User: What surface of the target does this nanobody cover?

Model: It covers a face of Vibrio DNA polymerase III subunit beta made mostly of strands, with some loop residues. Every structure and outcome here is computed, and none comes from a binding measurement.

User: The target sequence is: MKKLALALFVLMITACTSPSSNLSKINWTQGNLAALSDTAVQLKSNLWIDKMPKVDGTTENQSLNGTLMLDTSGELSAELVVQMVVIKQKDNTWIVQGDETELRTLSENLWEVVFTTEIPVDVEKRVHVALELSDKNGDVWLVERNVAIDKVY

The starting nanobody is: QVQLVESGGALVQPGGSLRLSCAASGFTGFTGLMRWYRQAPGKEREWVATIESLKGSTAYEDSVKGRFTISRDDARNTVYLQMNSLKPEDTAVYYCAKLIYSLSIGRMVFSWGQGTQVTVSS

Folding the sequences together gives this model.
């Protein structure tokens, strides 16, 4: 009860912050190309950190910034929802909820999902990125492995 | 192609104020990170202020904190630098920069404007 309850409590906190069924559906070996309804969508992940000073004059607590470019075969539905972005590095997994992202249109065939998050990622190492998109006809995951984190000065 | 055009540079007296503008146009990614830099004659270009596009967070170089304010107008795709209590050491060419994704380089890089001259002199 005592030690097992503490371990279960930690797992329950993690489960309360994300749908566990969505994470279990991630095939980290799949590709960055998928179909959403009748439209092909290809993911290109751009991740960076800003090495310039923050408002408080330090850089200790770096924000990870993401621009997930979506190259599409046609116009995406106006009902498209970004469900989440999942960042994996070694044994660590972090979730950016869809309502913490912004979906932007650059052109009919080029869209982007933008986010900023504070997670303790090792910026000198690569990460795996998974993006969940949905519309009224279904859900899809797009995965890009071994994404570098650019340092911006 | 992204184009950044700075304006508003002028000659002002110490203690005066100026508002610089940076209008962005062209096709870019929407990461939106925008900064002001400045370069005094014979000096290296130095960072002045940053505004993040998603959350609107701002950051400033220590010597301008409390005197300079960066802001943006998303409808006009324009970033401003309000400069108050200007000092002679603020004399420089001021450059606007926007973080974009470069297809040719394959990574995030800054696109730069051509600069606007600010001179603070009695």

Numbering runs sequentially along each chain, not by an antibody scheme. Each trial is compared with the incumbent, the best design so far. What do the binder changes T28F, G29V and R35M do in CDR1?

Model: The design ranks lower. All three make the loop more hydrophobic, but neither version has a reliable placement on the target, so contacts cannot explain the result.

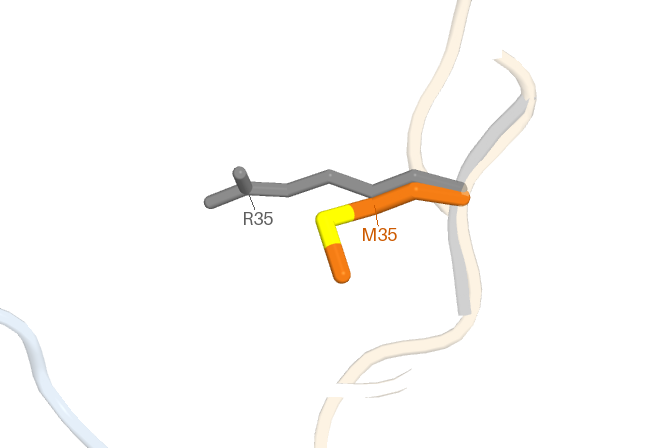
R35M, with the old binder overlaid on the new pose and no target residue near enough to draw; close-ups show old side chains gray, new ones orange and target residues blue. Here and below, any dashes link polar atoms that lie close in one sampled model; the discussion ignores those that don't recur across predictions.

User: What about Y101Q in CDR3?

Model: It ranks about level, so the start remains the incumbent. Trading the aromatic ring for an amide leaves the binding mode uncertain.

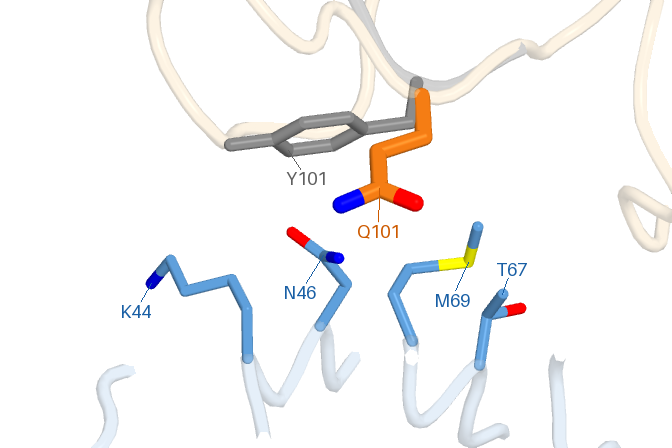
Y101Q with target Lys44, Asn46, Thr67 and Met69.

User: And L33V in CDR1, with L99V and Y101D in CDR3?

Model: Predicted affinity decreases. Two leucines shorten and a negative charge appears, but without a dependable pose the cause is unclear.

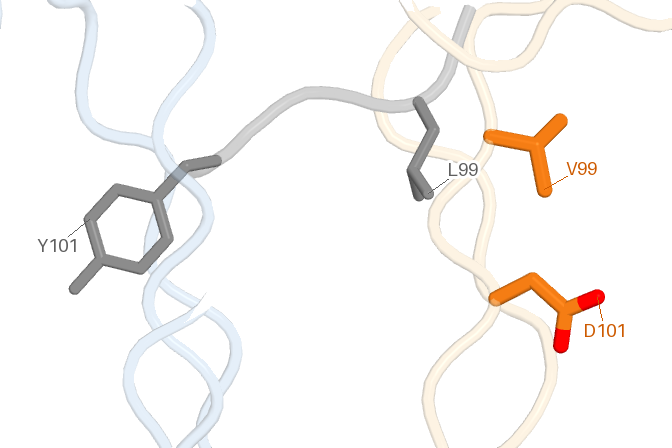
L99V and Y101D, with the old binder overlaid on the new pose and no target residue in range.

User: How do F27L in CDR1 and T58I in CDR2 fare?

Model: The ranking hardly moves, and neither is kept. There is still no trustworthy interface to interpret.

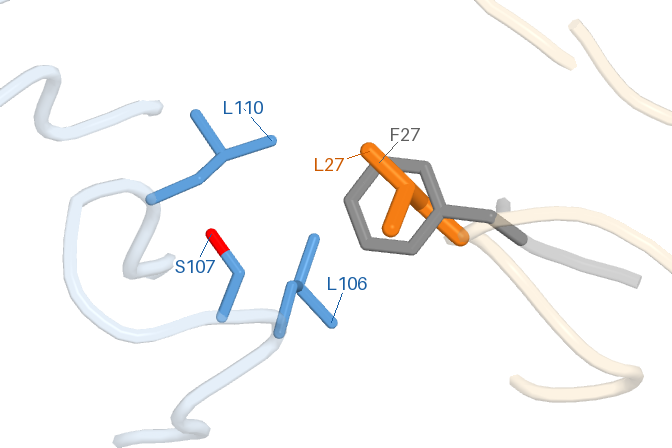
F27L with target Leu106, Ser107 and Leu110.

User: What does E52Y do in CDR2?

Model: It ranks higher and becomes the incumbent. The binder now has a credible pose, in which Tyr52 rests against target Asp50 and hydrogen-bonds to it. Glutamate would probably repel that carboxylate, whereas tyrosine offers a neutral donor and a ring for packing.

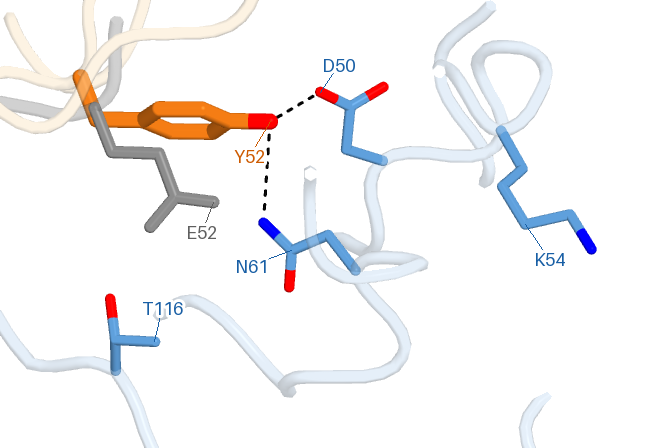
E52Y with target Asp50, Lys54, Asn61 and Thr116.

User: And T31S in CDR1 together with Y101P in CDR3?

Model: Predicted affinity increases sharply, and both carry forward. Thr31 hydrogen-bonds to target Arg104 and Glu112, while Ser31 bonds through its backbone to target Thr67. Tyr101 lies against target Lys44 and Asn46, while Pro101 meets target Met69. Proline may stiffen the loop and suit that nonpolar neighbour, but this trial cannot separate the two changes.

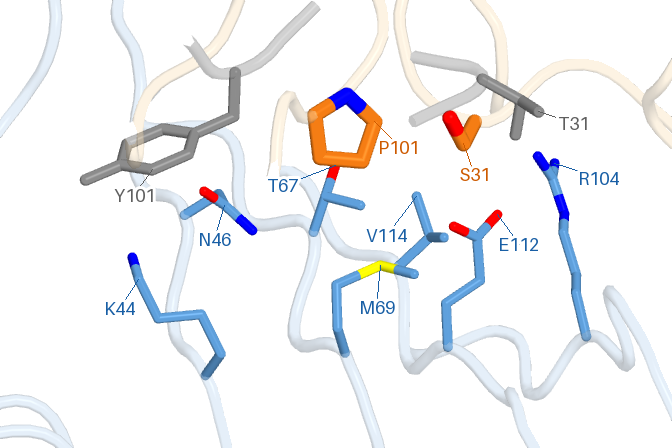
T31S and Y101P with target Lys44, Asn46, Thr67, Met69, Arg104 and Glu112.

User: What comes of F30Y in CDR1 with L99W in CDR3?

Model: The pair ranks higher and is kept. Phe30's backbone hydrogen bond to target Arg104 gives way to Tyr30 packing against target Met69, Leu106 and Leu110. Trp99 retains leucine's contacts with target Trp48 and Val152 and also reaches target Asp150. Broader nonpolar coverage may help, though hydrogen bonds also rearrange, with gains at binder Gly29 and Ser31 and losses at binder Ser53 and Met108.

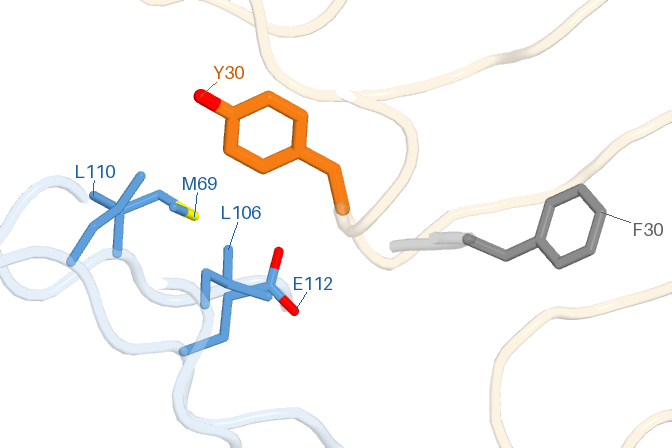
F30Y with target Met69, Leu106, Leu110 and Glu112, the old binder overlaid on the new pose.

User: How about G29S in CDR1?

Model: Predicted affinity is essentially unchanged, so the incumbent stays. Gly29's backbone bond to target Arg104 is exchanged for a Ser29 hydrogen bond to target Glu112. Binder Tyr30 and Ser31 also swap partners, and the gains and losses plausibly cancel.

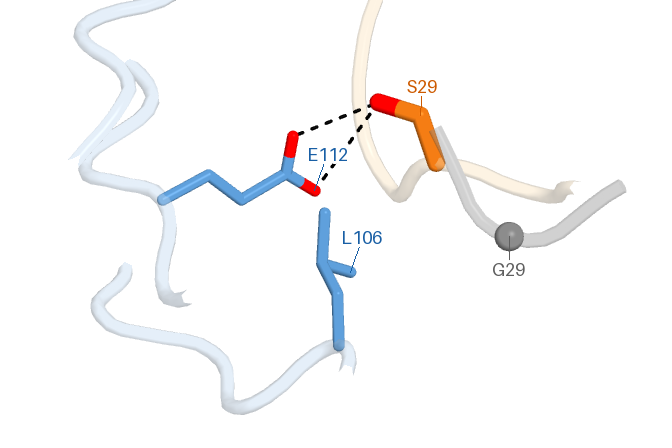
G29S with target Leu106 and Glu112.

User: And S102D in CDR3?

Model: It ranks about the same and is not adopted. Neither serine nor aspartate engages the target consistently, and a new contact between binder Leu103 and target Leu110 brings no evident benefit.

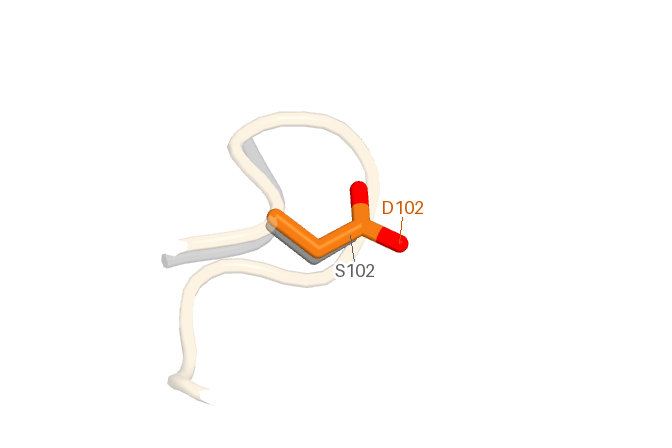
S102D, with no target residue near enough to draw.

User: What if G29S comes with L103P and G106Y in CDR3?

Model: This design ranks higher, and all three changes enter the incumbent. Gly106 only grazes target Lys44, but Tyr106 packs against target Lys44, Met69, Asp71 and Leu110. It also hydrogen-bonds to that aspartate and, through its backbone, to target Asn46. Pro103 settles onto target Leu110, which Leu103 merely brushes, and position 29 again trades target Arg104 for Glu112. Tyrosine's ring and hydroxyl seem well matched to this mixed patch, although no trial isolates its contribution.

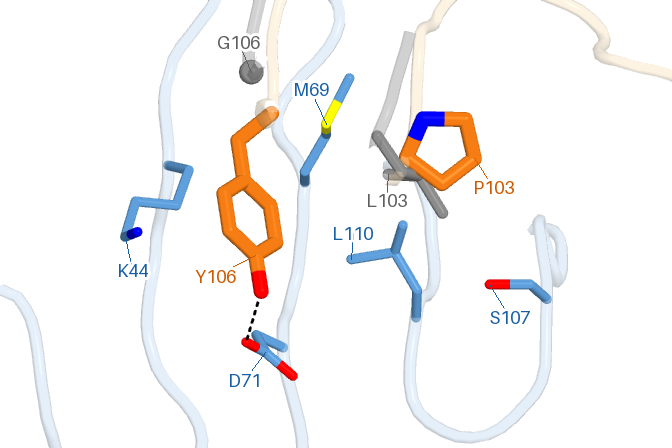
G106Y and L103P with target Lys44, Met69, Asp71, Ser107 and Leu110, the old binder overlaid on the new pose.

User: What does G32A do in CDR1?

Model: Predicted affinity decreases steeply, so glycine stays. Gly32 scarcely reaches target Trp48, while Ala32 presses against it. Binder Phe27 loses target Leu106, and binder Ser29 and Tyr30 lose their hydrogen bonds to target Glu112. Even a methyl group may displace the loop or disfavor a backbone shape that glycine allows.

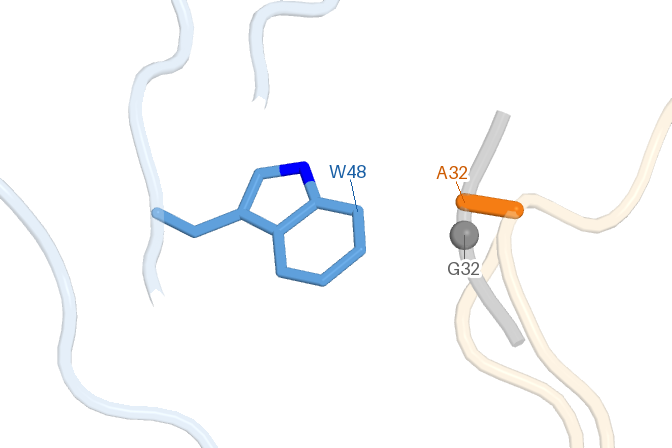
G32A with target Trp48.

User: And G32I with P103I?

Model: That ranks far lower. Ile32 packs against target Trp48 and Thr67, position 103 moves from target Leu110 to Met69, and the pose shifts. Despite new contacts elsewhere, binder Ser31 loses its hydrogen bonds to target Thr67 and Glu112. This fits a lack of room at position 32, though P103I may share the cost.

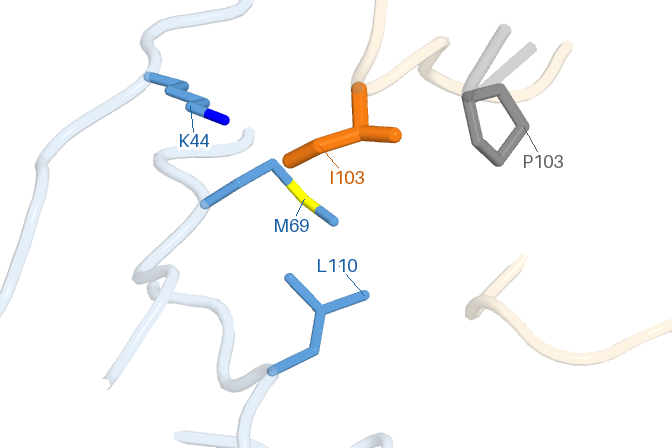
P103I with target Lys44, Met69 and Leu110, the old binder overlaid on the new pose.

User: How does T28S in CDR1 fare?

Model: The ranking holds steady, and Thr28 remains. Either residue just skims target Leu106, so the methyl group probably matters little.

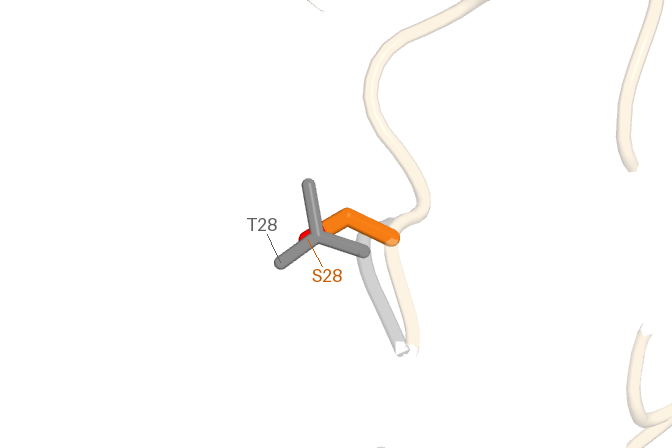
T28S, with no target residue in range.

User: What about S31T, W99L and P103I together?

Model: Predicted affinity decreases greatly. Thr31 keeps serine's hydrogen bond to target Thr67 but only packs against target Glu112, where serine bonds. Leu99 still contacts target Trp48 and Val152, while Ile103 gives up proline's hold on target Leu110. Binder Tyr106 also leaves target Met69 and picks up target Glu144. Any of the three changes could contribute.

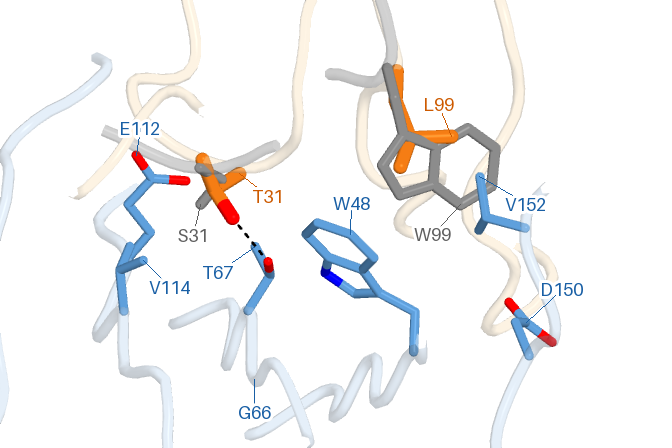
S31T and W99L with target Trp48, Thr67, Glu112, Val114, Asp150 and Val152.

User: And W99V alone?

Model: It ranks lower. Trp99 spans target Trp48 and Val152, whereas Val99 reaches only the latter, suggesting that valine is too short. Other contacts rearrange too, with binder Ser31 losing its bond to target Glu112.

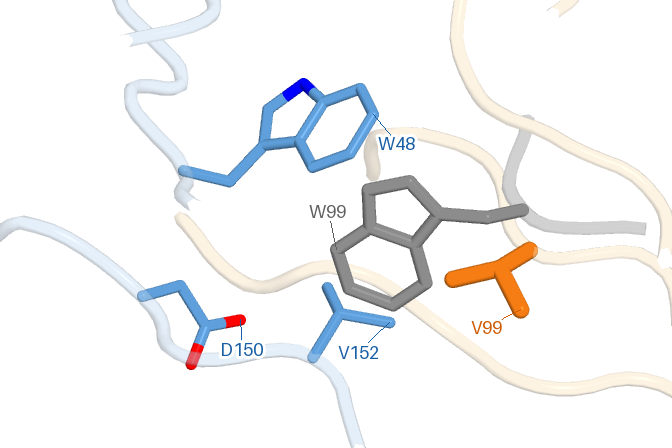
W99V with target Trp48, Asp150 and Val152.

User: Which design is best overall?

Model: The incumbent carrying G29S, F30Y, T31S, E52Y, L99W, Y101P, L103P and G106Y ranks far higher than the start and has a confidently predicted interface.

Its sequence is: QVQLVESGGALVQPGGSLRLSCAASGFTSYSGLMRWYRQAPGKEREWVATIYSLKGSTAYEDSVKGRFTISRDDARNTVYLQMNSLKPEDTAVYYCAKWIPSPSIYRMVFSWGQGTQVTVSS

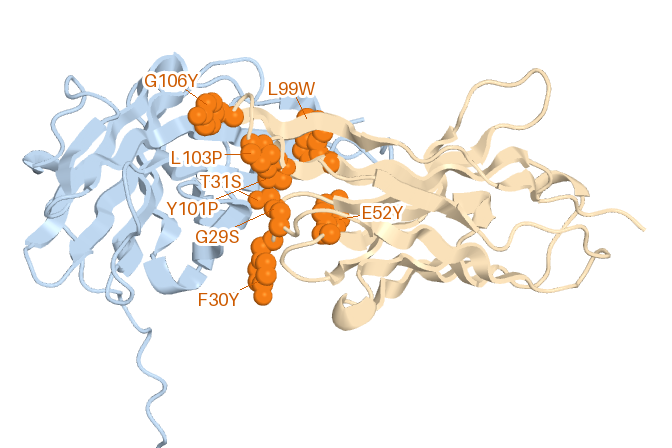
The whole final complex, with the target pale blue, the binder pale orange and side chains that differ from the start as orange spheres.

User: What does this target want from a binder?

Model: The predictions favor aromatic anchors: Tyr52 as a neutral donor to target Asp50, Trp99 across target Trp48 and Val152, and Tyr106 on the patch around target Met69 and Asp71. In CDR1, they favor small hydroxyl residues at 29 and 31 which, with Tyr30's backbone, hydrogen-bond to target Glu112. Compact prolines at 101 and 103 cover target Met69, Leu106 and Leu110. Except for Tyr52, these residues arrive in groups, so individual credit is uncertain.

Unchanged binder residues complete the modelled interface, including Arg35 in a salt bridge with target Asp50, framework Trp47 on target Met52 and Pro53, and Met108 against target Trp48. The predictions argue against an acid at binder position 52, a short side chain like valine at 99 and, especially, added bulk at Gly32.